The binder covers a surface formed by two helical stretches of the target, together with neighbouring loops and strands. One stretch presents aromatic and other nonpolar side chains, while the other, near the C-terminus, mixes leucines with charged residues. The target is an FAD-binding FR-type domain-containing protein from Actinomycetes, and the binder is a helical miniprotein of 87 residues.

Target sequence: MAPPLPVTFVTVTRVERLTPHMRRVVFAADDLPAILGTEPDQQVKLYFPKPGQARPRLPEPGPDGDLMSWYQAYNDIPEDERPWMRSYTIRAHDPQARTVVVDFVLHPDGGPATRWAYSAEPGDTLGMFGPAEAFARPVPLSASIAEAGWLLLAGDATAVPAIGTLLEWLPEGARALAYIEIGDPADEQRLATRGDAEVHWIPAGTLLEAVRAARFPEGPVFAWLGGEAGTVRALRRHLTGERGVPKDAIDFTGFWRRRLSQDDAPTEEDLAEARERLAAQQA

Starting binder sequence: MSERRKELLQRSQQIMLLIMRMQFGLKRVDIELIKKIVEAMTEEEVDELERLLTKIEKAVEEASPESYKYMEEFIKLFVKVLNRLKQ

Predicted complex (target, then binder):
Amino acid sequence: MAPPLPVTFVTVTRVERLTPHMRRVVFAADDLPAILGTEPDQQVKLYFPKPGQARPRLPEPGPDGDLMSWYQAYNDIPEDERPWMRSYTIRAHDPQARTVVVDFVLHPDGGPATRWAYSAEPGDTLGMFGPAEAFARPVPLSASIAEAGWLLLAGDATAVPAIGTLLEWLPEGARALAYIEIGDPADEQRLATRGDAEVHWIPAGTLLEAVRAARFPEGPVFAWLGGEAGTVRALRRHLTGERGVPKDAIDFTGFWRRRLSQDDAPTEEDLAEARERLAAQQA
Amino acid sequence: MSERRKELLQRSQQIMLLIMRMQFGLKRVDIELIKKIVEAMTEEEVDELERLLTKIEKAVEEASPESYKYMEEFIKLFVKVLNRLKQ
Repeated sequence: MAPPLPVTFVTVTRVERLTPHMRRVVFAADDLPAILGTEPDQQVKLYFPKPGQARPRLPEPGPDGDLMSWYQAYNDIPEDERPWMRSYTIRAHDPQARTVVVDFVLHPDGGPATRWAYSAEPGDTLGMFGPAEAFARPVPLSASIAEAGWLLLAGDATAVPAIGTLLEWLPEGARALAYIEIGDPADEQRLATRGDAEVHWIPAGTLLEAVRAARFPEGPVFAWLGGEAGTVRALRRHLTGERGVPKDAIDFTGFWRRRLSQDDAPTEEDLAEARERLAAQQA
Repeated sequence: MSERRKELLQRSQQIMLLIMRMQFGLKRVDIELIKKIVEAMTEEEVDELERLLTKIEKAVEEASPESYKYMEEFIKLFVKVLNRLKQ
């Protein structure tokens, strides 16, 4: 029997102002997925209710755990009732309290997720899809970290939660260089680590320049890239084309697109990335 | 499986991963299930699959929102065949 789909309704228990443009939200659920906390940067899809809904309208999972049928049912929800959705990193998990923490970047002209986060209160409910082993990275990040000579972590404010989990995962003595774009210095955070990490908080729009200028330590790098999709693609091109970093040593996530939302039509670049990921899965 | 179906299978796995990444953030898909589904298609369903894959790939090249229409039809075809396998 296939495991049930990892669709969970999560309820806000606490909201904290972490920095001026970062809200920390603690969610509780009795049925959180068992694999939470087993890897850094576990990513989920959060589903946001439409106006007037107490919780997002989502299909019931079928008894056989069939994602394609669930997705068909989701697509059949009328558009004005179908939840908005966005990818987020699970920042922390407390298995005893049955809670997860998600940090939300607050953009001035942000979409539905930003608007939700501005007004989130205890009792508010979202849908969450994931994490699940069946859909996880073919090569776990924990394995890539353990085998690397050093880590490059590069991203913008949307990537801070993921970078935080990666830094917390580092074994003592592991070396990392992190380059993080922020628009407001007040949004800098202290990111705990046992590793030997240099964290550079840099002005918006300067990430590619900073990485191009960086002096790389000797030894094999594992790179983690997250943030605006176009910037992430440019970073990856620099690493493969100019630094000689193998593609299998680079993990990357486009959390948002400058001119497009996650709901906008896929592009040739999106398909090219899917082809590469499939090839990595088959290797 | 015929060479035609092998080629359509590869394209189906690519398109399925694209859809599932967009909709759920998935890092992989069940390549064996997709294979079983494509193997079970009738010749008419294979013809429809090829039409849909071609339409999706062209729409994506053009960044056209019509890709969503064909992706929904693609998923419906897969679910139809999957449901037949479960019977």

All structures and changes in binding described here are computed, not measured. Each trial makes replacements in the template, the best binder so far, and is compared with it.

Q: Suppose Gln10→Arg and Leu17→Ala are introduced into the binder. What happens to its predicted binding?

A: Probably little change, so the template stays. In helix 1, Leu17 rests against target Ala274, Arg277 and Leu278, whereas the short alanine only grazes Ala274. Arg10 finds no steady partner, and binder Gln13 loses its contacts. New contacts from binder Leu18 and Ile31 may compensate.

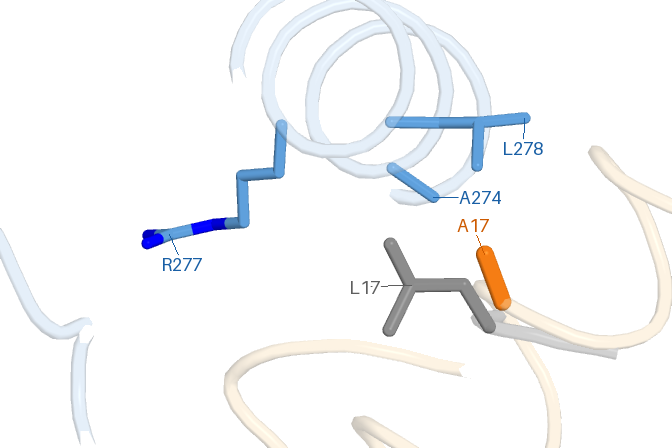
Leu17→Ala, with the old side chain in gray, the new one in orange, and target Ala274, Arg277 and Leu278 in blue. Throughout, dashed lines are the polar contacts of just the one model drawn; the description keeps to bonds found in a majority of the models.

Q: Is the variant with Gln14→Leu, Leu33→Ile and Asn83→His expected to keep, gain or lose binding?

A: It is likely to keep it, and the template is unchanged. Position 14 in helix 1 trades a hydrogen bond to target Arg275 and contact with Leu278 for nonpolar contact with Leu271 and Ala274. His83 in helix 4 hydrogen-bonds to target Ser69, while Ile33 in helix 2 has no lasting contact. Gains and losses plausibly cancel.

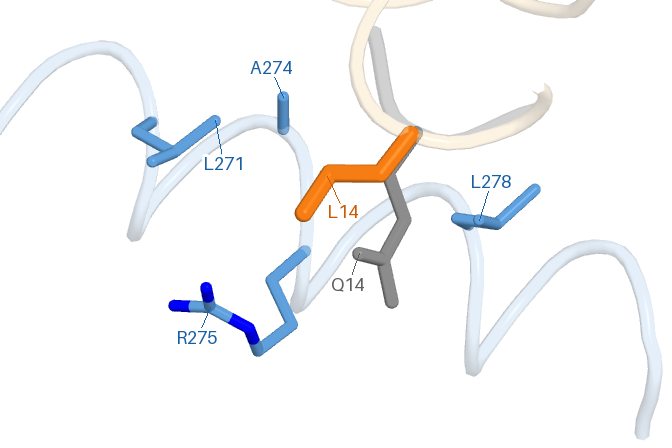
Gln14→Leu beside target Leu271, Ala274, Arg275 and Leu278.

Q: Do Arg28→Gln and Val79→Tyr reduce the binder's predicted affinity?

A: Yes, predicted affinity falls sharply, and both are dropped. In the loop after helix 1, Gln28 keeps arginine's hydrogen bond to the backbone of target Ala136 but no longer lies against Ala134 and Phe135. In helix 4, Tyr79 gains a hydrogen bond to target Ser69 and loses Gln72. A looser loop or the bulkier ring could be responsible.

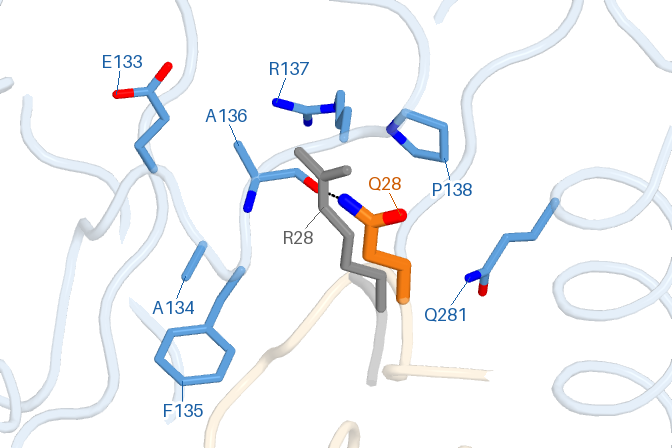
Arg28→Gln beside the target loop from Glu133 to Pro138, and Gln281.

Q: Categorise Met20→Phe with Ala63→Lys: is the pair predicted to be affinity-enhancing, affinity-reducing or affinity-neutral?

A: Affinity-neutral in the model, so neither is kept. Phe20 in helix 1 retains methionine's contact with target Leu67 and adds Met68. In a binder loop, Lys63 replaces a marginal contact with a positive charge near target Arg259. Repulsion there may offset the extra nonpolar contact.

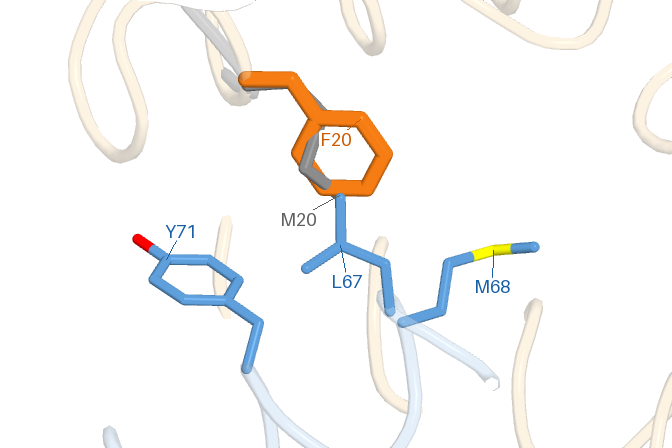
Met20→Phe beside target Leu67, Met68 and Tyr71.

Q: Suppose the binder receives Leu18→Gln and Lys27→Leu. What happens to its predicted binding?

A: It probably weakens greatly, and the template stays. Leu18 in helix 1 nestles against target Pro266, Asp270 and Leu271. Loop residue Lys27 lies along target Ala136 and Arg137, pairing its backbone with that of Phe135. The variant cannot be placed reliably on the target, so its contacts are unknown. Burying a polar amide at position 18 may be costly, but the loop replacement could also matter.

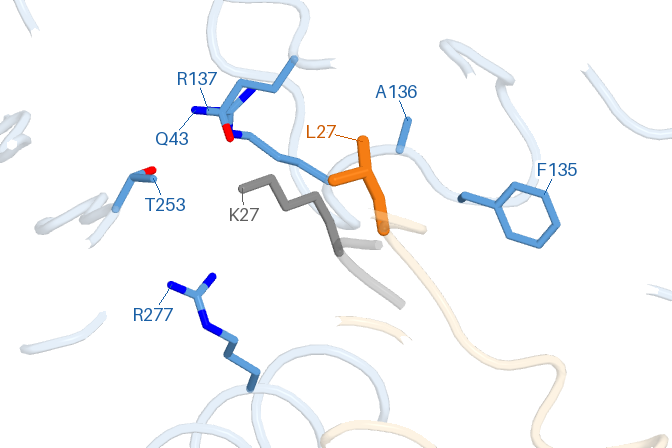
Lys27→Leu, with the variant laid onto the template's pose, near target Phe135, Ala136 and Arg137.

Q: Should we expect the variant with Met22→Gln and Glu61→Lys to keep, gain or lose binding?

A: It is likely to gain binding, and it becomes the template. Gln22 in helix 1 preserves the backbone hydrogen bond to target Lys45 and the contact with Pro266. Its amide also bonds to the backbone of target Asp264, which methionine does not. Position 61 in helix 3 only brushes target Glu268 either way, though lysine may suit that acidic neighbour better. Either replacement could contribute.

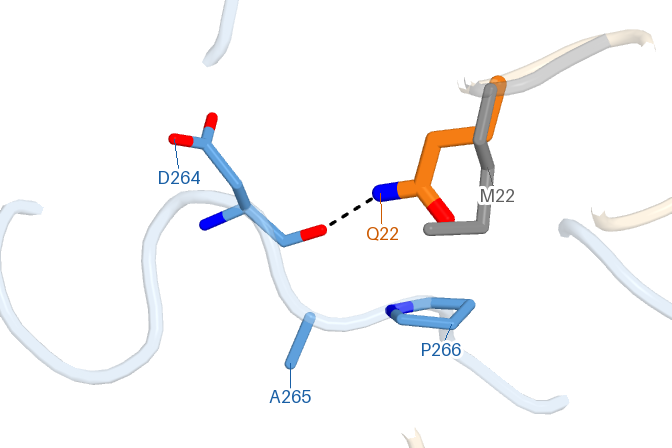
Met22→Gln beside target Asp264, Ala265 and Pro266.

Q: Do Lys61→Asn and Tyr68→Glu reduce the binder's predicted affinity?

A: Yes, computed affinity decreases, and neither is kept. Tyr68 in helix 4 lies along target Asp264, Ala265 and Pro266 and hydrogen-bonds to the backbone there. Glu68 holds none of these contacts, and nearby target Asp263 and Asp264 may repel it. Asn61 remains at the fringe of target Glu268, without lysine's complementary charge.

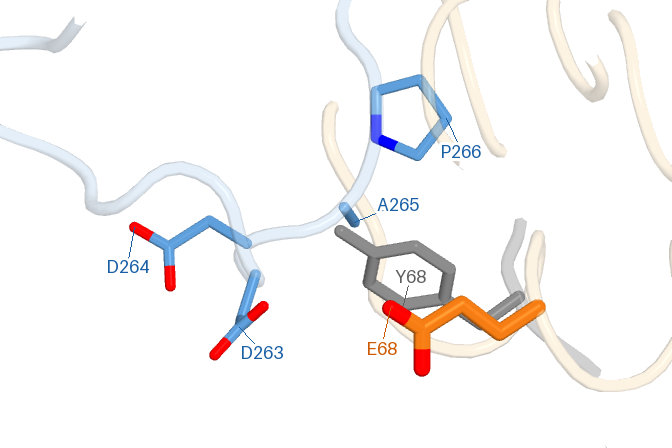
Tyr68→Glu beside target Asp263, Asp264, Ala265 and Pro266.

Q: Categorise the predicted effect of Ile19→Val with Phe24→Gln: affinity-enhancing, affinity-reducing or affinity-neutral?

A: Predicted to be affinity-reducing, so the template stands. At the end of helix 1, Phe24 sits among target Leu67, Trp70, Tyr71 and Phe129. Glutamine gives up this largely aromatic cluster for a hydrogen bond to target Tyr47, probably a poor exchange. Val19 still meets target Tyr71, but binder Gln22 loses its bond to target Asp264.

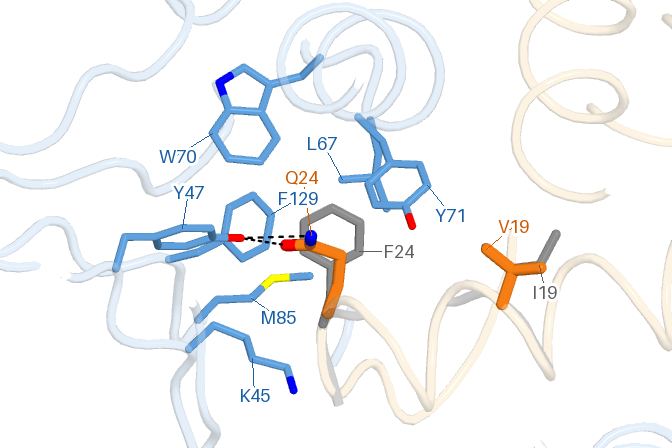
Phe24→Gln and Ile19→Val among target Tyr47, Leu67, Trp70, Tyr71 and Phe129.

Q: Suppose Gln13→Leu, Gln14→Glu and Lys55→Leu are introduced. What happens to predicted binding?

A: It likely improves, and all three enter the template. In helix 1, Glu14 turns a hydrogen bond with target Arg275 into a salt bridge. Leu13 gives target Leu278 a nonpolar partner, while binder Gln10 takes over the hydrogen bond to target Gln282. Leu55 in helix 3 makes no stable target contact. Better matched chemistry along helix 1 is a plausible explanation, though no replacement is tested alone.

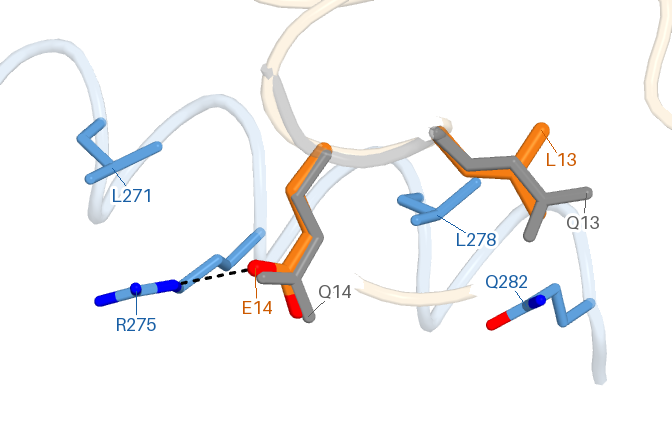
Gln14→Glu and Gln13→Leu beside target Leu271, Arg275, Leu278 and Gln282.

Q: Is the variant with Leu18→Val, Arg28→Phe and Lys61→Arg expected to keep, gain or lose binding?

A: It is likely to lose binding, and is set aside. The shorter Val18 no longer reaches target Asp270. Phe28 lacks arginine's hydrogen bonds to the backbone of target Ala136 and Arg137, and binder Lys27 shifts from target Phe135 toward Asp251 and Thr253. Arg61 stays peripheral. The cost may lie in thinner packing, the rearranged loop, or both.

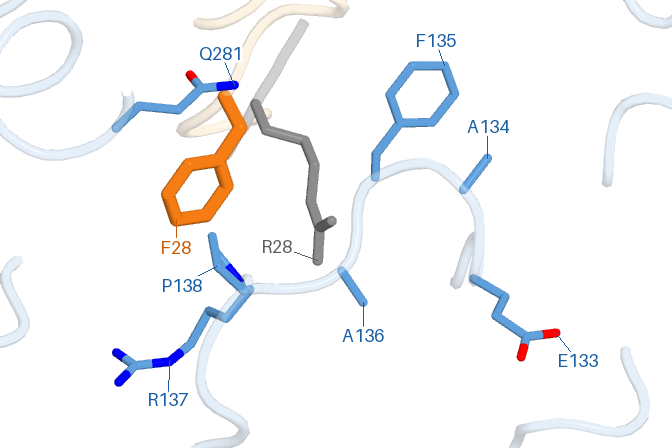
Arg28→Phe beside target Phe135, Ala136, Arg137, Pro138 and Gln281.

Q: Do Arg21→Tyr, Phe24→Tyr and Ile31→Asn reduce the binder's predicted affinity?

A: Yes, modelled affinity decreases, so the template is retained. Tyr21 in helix 1 stays against target Arg277 but forfeits the salt bridge to Glu273. Tyr24 keeps its place in the aromatic cluster and bonds to the backbone of target Leu67 and Tyr71. Asn31 in helix 2 swaps packing against target Gln281 for a hydrogen bond. These new bonds may not repay the cost of taking polar groups out of water.

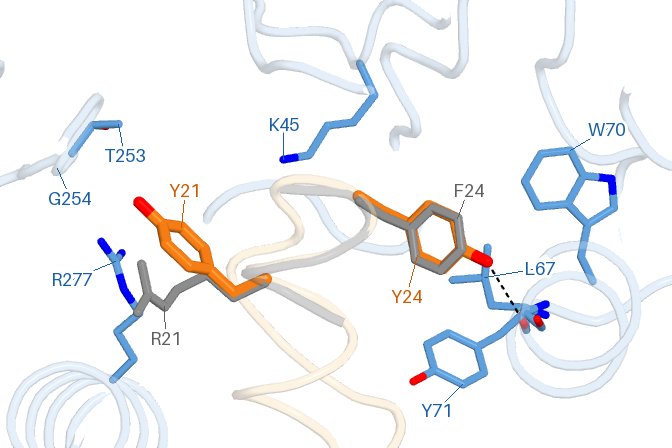
Phe24→Tyr and Arg21→Tyr near target Leu67, Trp70, Tyr71 and Arg277.

Q: Categorise Leu13→Asn, Glu14→Asp and Ile75→Phe together: predicted to be affinity-enhancing, affinity-reducing or affinity-neutral?

A: Strongly affinity-reducing in the prediction, and none is kept. Polar Asn13 still touches target Leu278, while the shorter Asp14 keeps the salt bridge to target Arg275 but loses Leu278. Phe75 in helix 4 meets target Met68 and Tyr71, as isoleucine does. Binder Gln10 and Ile31 let go of target Gln282 and Gln281. These modest shifts do not fully explain so large a drop.

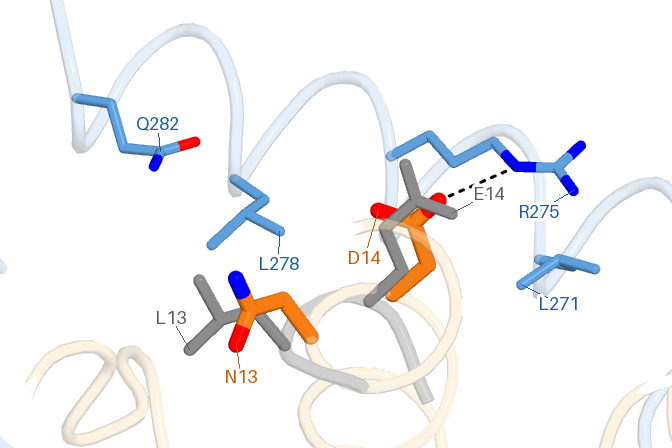
Glu14→Asp and Leu13→Asn beside target Leu271, Arg275, Leu278 and Gln282.

Q: Suppose the binder carries Phe24→Leu and Ala63→Arg. What happens to its predicted binding?

A: It probably weakens, leaving the template as it is. Leu24 touches the same target residues as phenylalanine but may fill the space among them less well. Arg63 merely skims target Thr267. Binder Leu17 also loses target Ala274, and binder Arg21 loses its salt bridge, so the cause is uncertain.

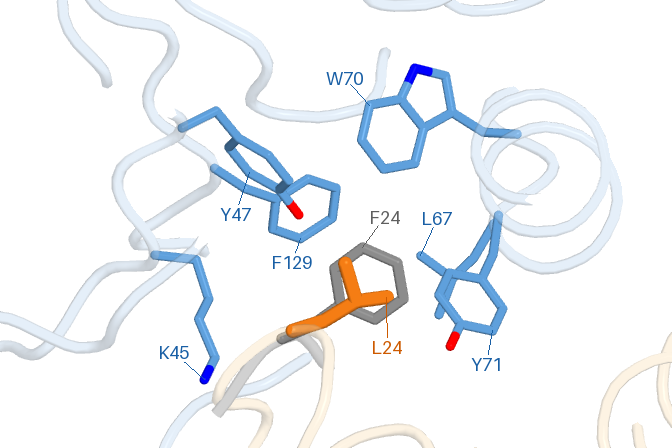
Phe24→Leu among target Leu67, Trp70, Tyr71 and Phe129.

Q: Should we expect the variant with Arg21→Met, Ala40→Glu and Tyr68→Asn to keep, gain or lose binding?

A: It is likely to gain binding, and becomes the template. Met21 surrenders the salt bridge to target Glu273, but lies along Glu273, Ala274 and Arg277 and removes a positive charge beside that arginine. Asn68 retains only target Ala265, and Glu40 in helix 2 has no steady partner. Binder Gln22 moves its hydrogen bond from target Asp264 to Asp270, and binder Gln23 gains one to target Tyr71. Tyrosine at 21 also removes the charge, so methionine's flexible fit may matter, although its effect is not isolated.

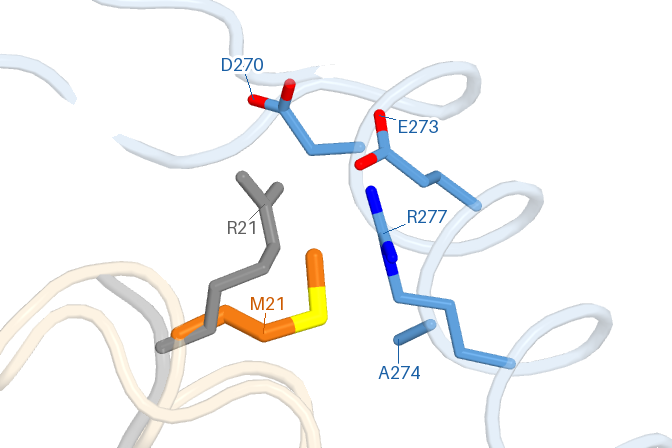
Arg21→Met beside target Asp270, Glu273, Ala274 and Arg277.

This last template is the best design overall and is predicted to bind far better than the start. It carries Gln13→Leu, Gln14→Glu, Arg21→Met, Met22→Gln, Ala40→Glu, Lys55→Leu, Glu61→Lys and Tyr68→Asn.

Final binder sequence: MSERRKELLQRSLEIMLLIMMQQFGLKRVDIELIKKIVEEMTEEEVDELERLLTLIEKAVKEASPESNKYMEEFIKLFVKVLNRLKQ

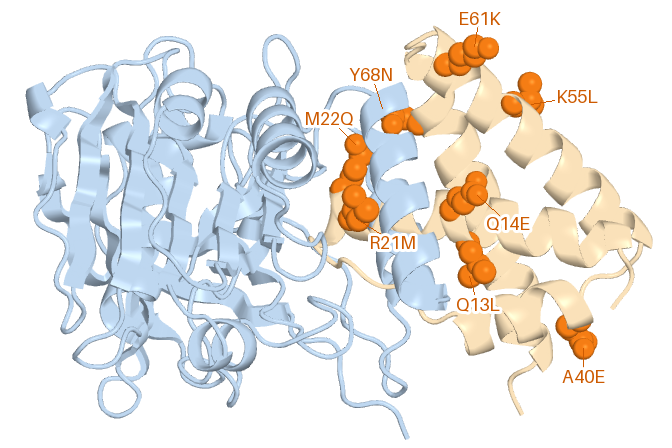
The final complex, with the target in pale blue, the binder in pale orange, and side chains that differ from the start as orange spheres.

Because replacements come in groups, the preferences of individual positions are inferences. The predictions favor a binder whose helix 1 carries much of the interface: leucine at 13 against target Leu278, glutamate at 14 facing target Arg275, leucine at 18 against target Pro266 and Leu271, flexible, uncharged methionine at 21, and hydrogen-bonding glutamine at 22. They favor phenylalanine at 24 in the target's aromatic cluster, arginine at 28 along the target loop around Ala136, and possibly lysine at 61. Binder positions 17 and 20 appear more tolerant.

The predictions disfavor variants with smaller or more polar side chains at binder positions 18 and 24, with Arg28 replaced, or with asparagine and aspartate at 13 and 14. They also counsel against an acid at 68, where neutral asparagine is tolerated, and suggest caution with aromatic rings at 75 and 79.